User: What chemical problem does a binder face on this nuclear transport factor 2 family protein from Planctomycetota?

The target sequence: MTTVEIEEFAEILIQHARDPAVCASDMLFKSRGPTGKRWRASALGGSPEAFAKAIVPDIVDRVMFYLLHAIDDGLLKLSFTASNGKTVDLATETDGLAGWYMGSEGWRASYAKERFVDDFADLK

The starting design, an 85-residue minibinder: MSEEEQERAWRLAYALAEERGFPPSFALFIIREAYLIVEYYFGSEELEEHFREAAEAILSSKSNRELMRAIDRIKRKWERRARRQ

In silico complex, binder last:
């Protein structure tokens, strides 16, 4: 048994991060955009394991994007206490957590040690 | 929209984002959120409309957050239209 407050938090996670990520990922399989093309090329050119490895980062990043977007929109009112002891309100300290996560000079590009593909980097 | 026309539309959006000072990969990732809805449920005329809406959002937004919110509104509009089909 959890409190009504924890249940509200859980509903937001499921309805605004988890399920949208599943839904959007399903649409990507059929998309003619850059990511969909890459996914299908991987499916045709490799083993099932190689295909799964190709899509995992995209799906993980989509869940992260939607979670950060929910914070940006104020659906999740969260703060973070850094190792220096300072506490910040996550929704108000940037011009968008979700965007900084996904950007080419953002957090994924700066801090990730595991693979990902930026499908839009080559559209220049 | 043909595959070639779509590719040109994506490249135009990239160029506009870069000119406006948005990180292009970030801007295009956000634009894709609405694009997926339009592509899945609608056809060529609606895709053309979406790319025009996205370009207008890039040109009129003053911050990353404004751009995200503009695309959210576009996505919700297309979601409502899809439900009416």

Expert: It has to cover hydrophobic side chains while accommodating the charges among them. The target presents M27, L28, F65 and F120 alongside R32, K37, R62 and several aspartates, and the binder meets them with its first, second and fourth helices. Every structure and outcome here is computed, with none measured in a laboratory.

User: My colleague expects E33M to bind more poorly than the running best, for now the starting design. Do the predictions agree?

Expert: Yes, predicted binding is far poorer. The binder's E33, in helix 2, forms a salt bridge with target R62, hydrogen-bonds to Y66 and rests against F65 and Y66. Methionine cannot supply the charge, and the variant has no reliable modelled placement.

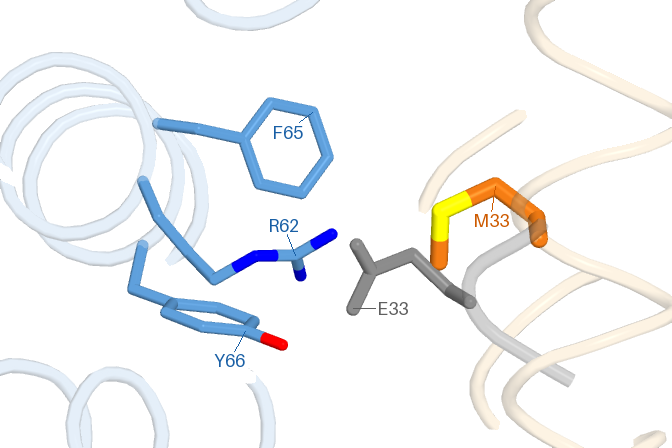
E33M overlaid on the earlier pose near target R62, F65 and Y66, with the old side chain gray, the new one orange and target residues blue. Here and below, any dashes link polar atoms that lie close in one sampled model; a bond that most other predictions lack is treated as absent in the text.

User: For the next step, is E33V a help, a hindrance or neither?

Expert: A large predicted hindrance, again without a trustworthy pose. Valine is short, branched and nonpolar, so it offers neither the salt bridge to target R62 nor the hydrogen bond to Y66.

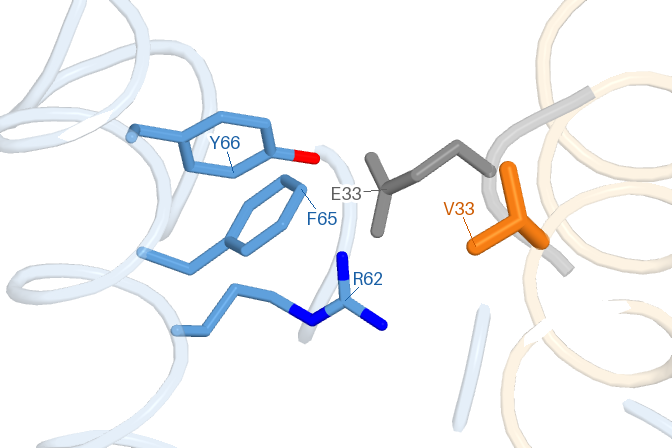
E33V overlaid on the earlier pose beside target R62, F65 and Y66.

User: Would E3D bind any differently from the running best?

Expert: Yes, it is predicted to bind more strongly. In helix 1, the shorter aspartate keeps the salt bridge to target K37 but gives up packing against it, while binder W10 gains contact with target P34. Shortening may let the helix settle better. E3D is carried forward.

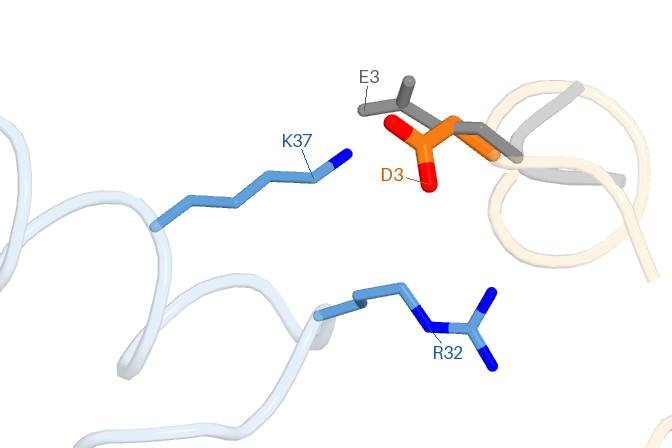
E3D with target R32 and K37.

User: Does L28F make this a weaker binder?

Expert: Yes, much weaker in the prediction. The binder's L28, in helix 2, lies against target F120. Phenylalanine touches L123 as well, but hydrogen bonds from binder S25 to target D118 and from binder Y35 to the target's G33 backbone disappear. The ring probably unsettles its neighbours.

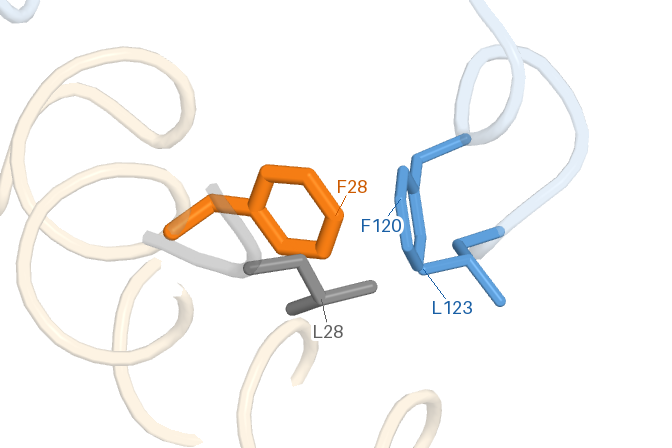
L28F with target F120 and L123.

User: Is S25Q favourable or unfavourable?

Expert: Neither; it is predicted to be neutral. Like the serine in helix 2, glutamine hydrogen-bonds to target D118. It also presses against S104 and D118, with no evident benefit, so serine stays.

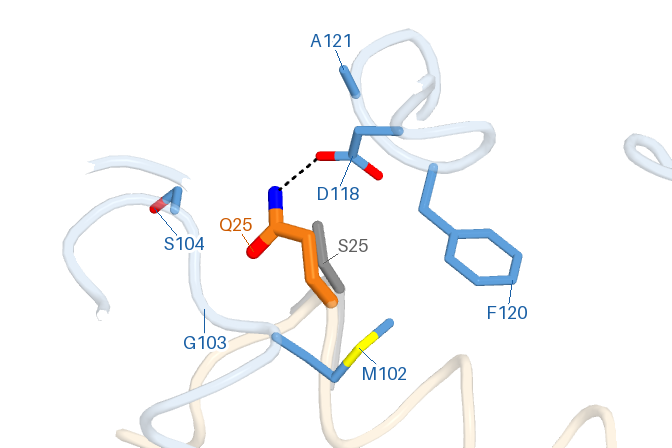
S25Q among target M102, G103, S104, D118, F120 and A121.

User: Does R65K make the association less stable?

Expert: No, computed stability is about the same. The binder's R65, in helix 4, forms a salt bridge with target D72 and hydrogen-bonds to the backbone at D72, A91 and D95. Lysine loses D72 but still bonds to A91 and D95 and nestles against D95 and G96, which may compensate. Arginine stays.

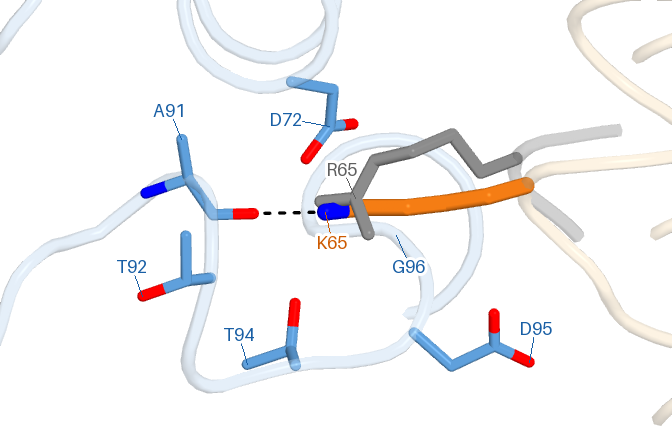
R65K near target D72, A91, T94, D95 and G96.

User: My colleague suspects K75M binds more poorly than the running best. Is that so?

Expert: Yes, it is predicted to be weaker. The lysine in helix 4 only grazes target Y66, and methionine makes no consistent contact. Binder R32 and I37 also lose their packing on target L28 and M27, respectively. The local contacts do not explain why.

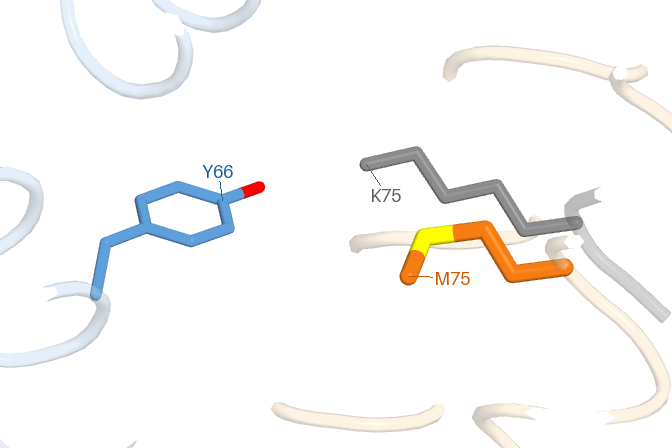
K75M with target Y66.

User: What is your verdict on E33I: help, hindrance or neither?

Expert: A severe predicted hindrance, with no dependable pose. Isoleucine removes the polar links to target R62 and Y66, as methionine and valine do. Since these side chains differ in shape yet fare alike, the missing carboxylate is the likely cause.

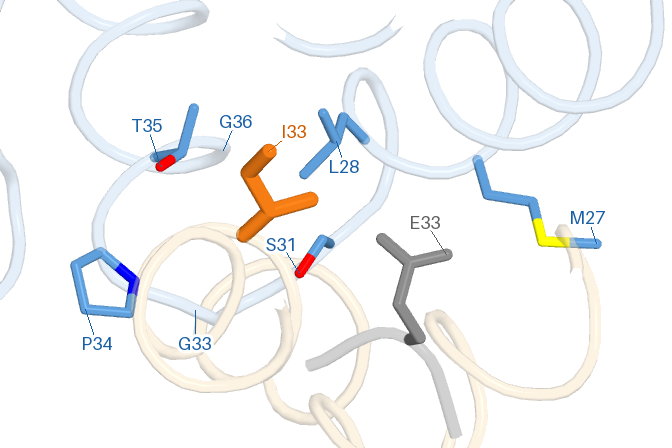
E33I overlaid on the earlier pose, with target M27, L28, S31, G33, P34, T35 and G36.

User: Would Q6N change binding relative to the running best?

Expert: No, predicted binding is essentially the same. Glutamine and asparagine both merely brush target R32 from helix 1, so shortening the amide changes little locally. It is not kept.

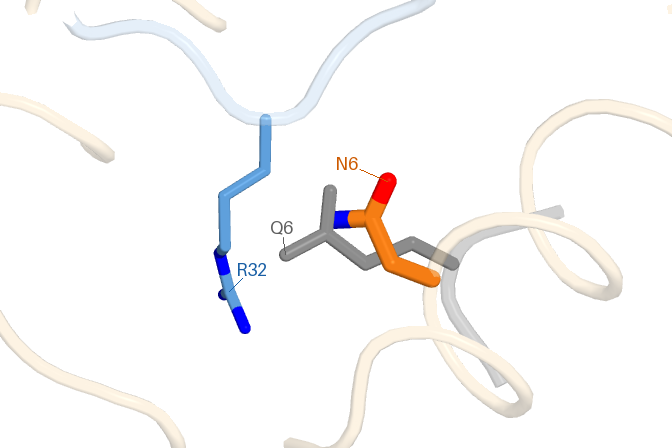
Q6N with target R32.

User: Does M68R weaken binding?

Expert: Yes, in the prediction. The methionine in helix 4 lies against target H69 and D72. Arginine keeps H69 and adds a salt bridge to D73, but loses the packing on D72, and binder R65 loses its bond to that residue's backbone. The new charge pair apparently does not repay those losses.

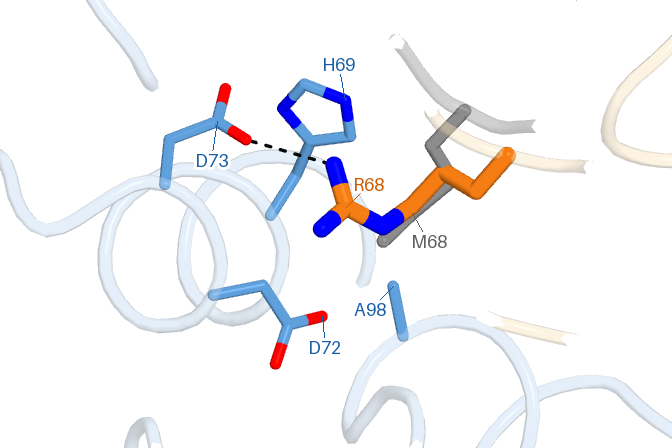
M68R with target H69, D72, D73 and A98.

User: Is L28Y favourable or unfavourable?

Expert: Unfavourable as modelled, though less severely than L28F. Tyrosine still meets target F120, but binder W10 and Y35 lose their packing on target P34 and G33. Both aromatic substitutions suggest that a ring is too bulky here.

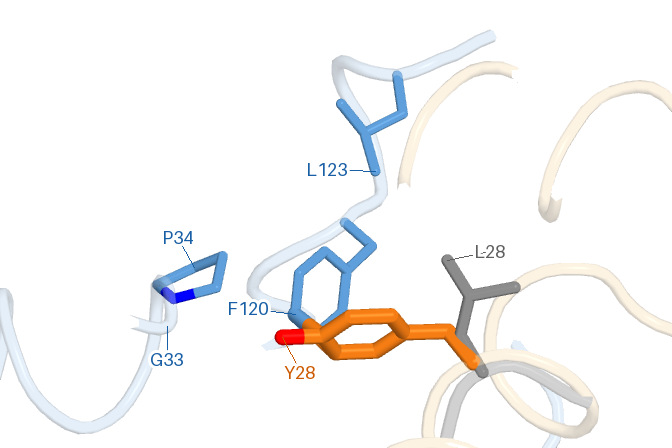
L28Y with target G33, P34, F120 and L123.

User: Does Q6I destabilize the association?

Expert: No, it is predicted to become more stable. Where glutamine only skims target R32, isoleucine packs against it, plausibly using the hydrocarbon part of the arginine. Binder Y41 also gains contact with target M27, although some contacts elsewhere lapse. Q6I joins E3D in the running best.

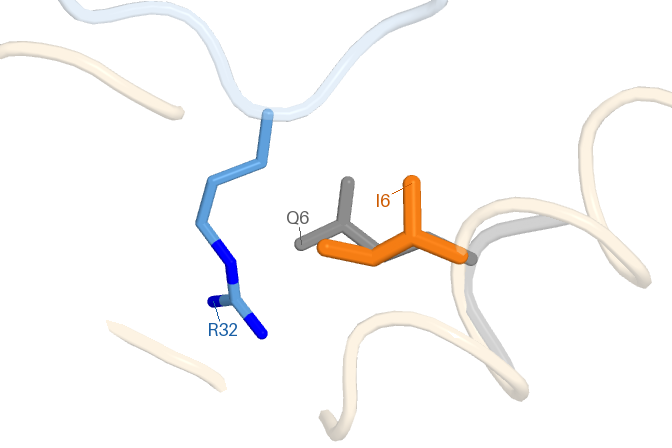
Q6I with target R32.

User: My colleague thinks D3Q binds more poorly than the running best. Do you agree?

Expert: No, predicted binding is comparable. In this design the binder's D3 pairs with target R32. Glutamine replaces that salt bridge with a hydrogen bond to the same residue's backbone, while binder E7 picks up a salt bridge to target K37, perhaps offsetting the loss. Aspartate stays.

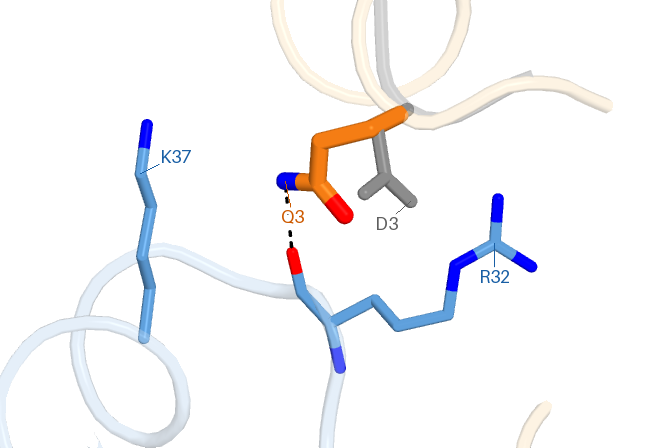
D3Q with target R32 and K37.

User: With Q6I now present, does R65K help, hinder or neither?

Expert: Neither, by prediction. Lysine again loses the bond to the target's D72 backbone, keeps those to A91, T94 and D95, and adds contact with G96. Either long basic side chain seems to suit these backbone carbonyls, and arginine remains.

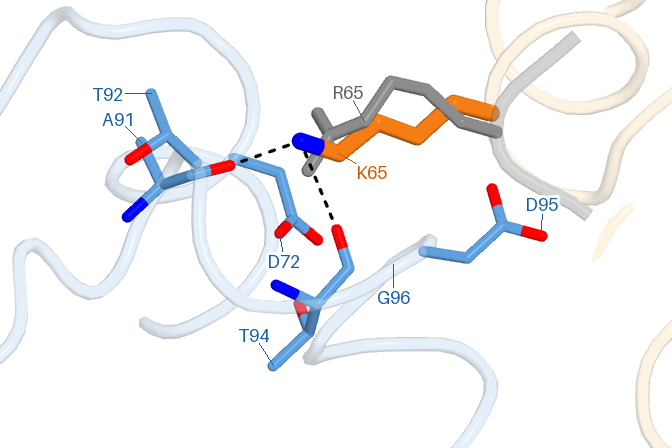
R65K near target D72, A91, T92, T94, D95 and G96.

User: Would S25H bind any differently?

Expert: Yes, more weakly in the prediction. Serine sits against target G103 and hydrogen-bonds to D118. Histidine keeps the G103 contact but bonds to S104 instead. Losing D118 may contribute, as may fitting a rigid ring beside the target's loop.

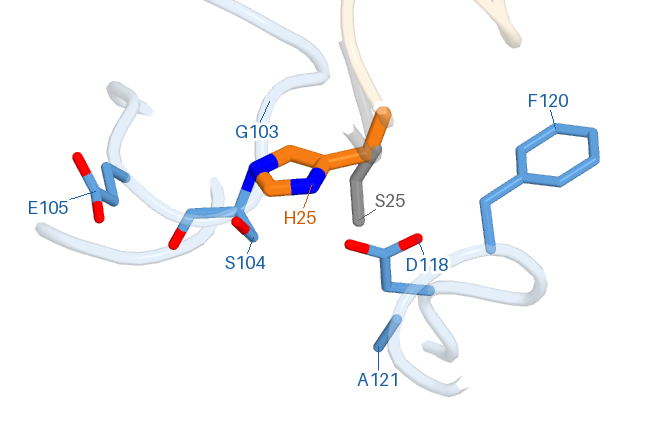
S25H among target G103, S104, E105, D118, F120 and A121.

User: Does S25N make it a weaker binder?

Expert: Yes, it is predicted to be weaker. Asparagine keeps the hydrogen bond to target D118 and touches G103 and S104, while binder F29 loses contact with D118. That hydrogen bond alone is evidently not enough. Glutamine's flexibility might explain why it is tolerated, but it is assessed in an earlier design, and the contacts leave the question open.

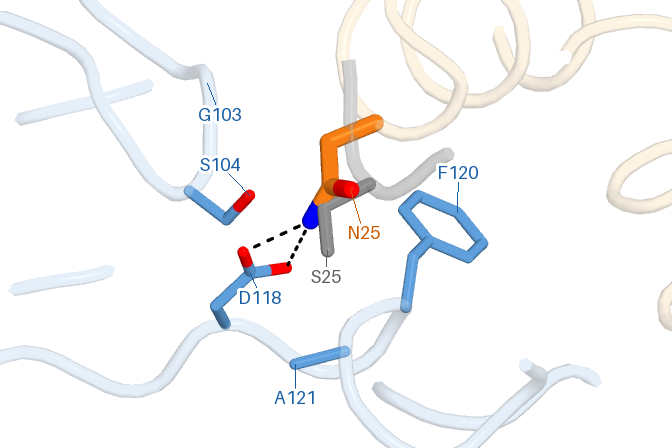
S25N among target G103, S104, D118, F120 and A121.

User: Is R32Q favourable or unfavourable?

Expert: Favourable in the prediction. The binder's R32, in helix 2, touches target L28 and F120 and hydrogen-bonds to T35, but sits near the positive charge of target R62. Glutamine keeps only the F120 contact, and binder F29 now rests against R62. Relief of repulsion probably outweighs the lost contacts. R32Q is kept.

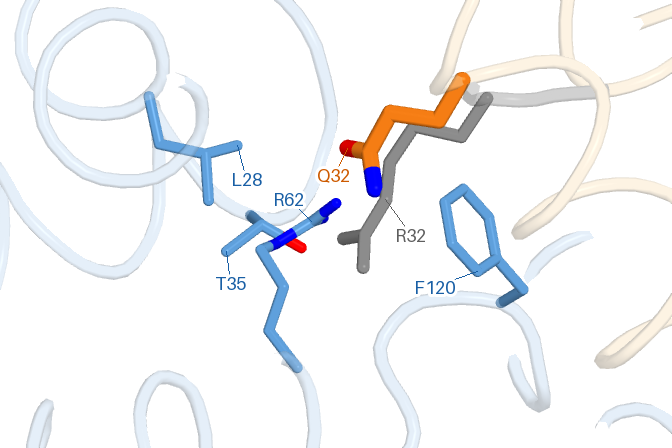
R32Q with target L28, T35, R62 and F120.

User: Which design comes out best overall?

Expert: The one carrying E3D+Q6I+R32Q. It is predicted to bind far better than the starting design, with a confidently modelled interface.

Its sequence: MSDEEIERAWRLAYALAEERGFPPSFALFIIQEAYLIVEYYFGSEELEEHFREAAEAILSSKSNRELMRAIDRIKRKWERRARRQ

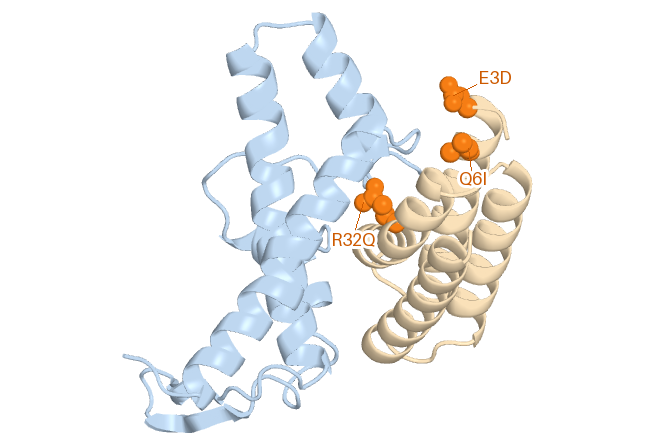
The final complex, with the target pale blue, the binder pale orange and side chains that differ from the start as orange spheres.

User: What does this target want from a binder?

Expert: The predictions favor a helix 2 anchored by glutamate at binder position 33, facing target R62 and Y66, with neutral glutamine at 32. They favor leucine at 28 against target F120, and serine at 25 beside target D118, where glutamine is also tolerated. In helix 1, isoleucine suits position 6 against target R32, and aspartate or glutamine suits 3. In helix 4, they favor arginine or lysine at 65, methionine at 68 and lysine at 75.

The modelled interface also rests on positions that are never varied. Binder W10, Y14 and F29 surround target F120, binder L36, I37, Y40 and Y41 cover target M27, and binder R11 and E39 hydrogen-bond to the target's loops.

The predictions argue against nonpolar residues at binder position 33, aromatic rings at 28, histidine or asparagine at 25, arginine at 32 or 68, and methionine at 75. An added contact or salt bridge is a poor guide by itself, because a substitution can cost its neighbours more than it gains.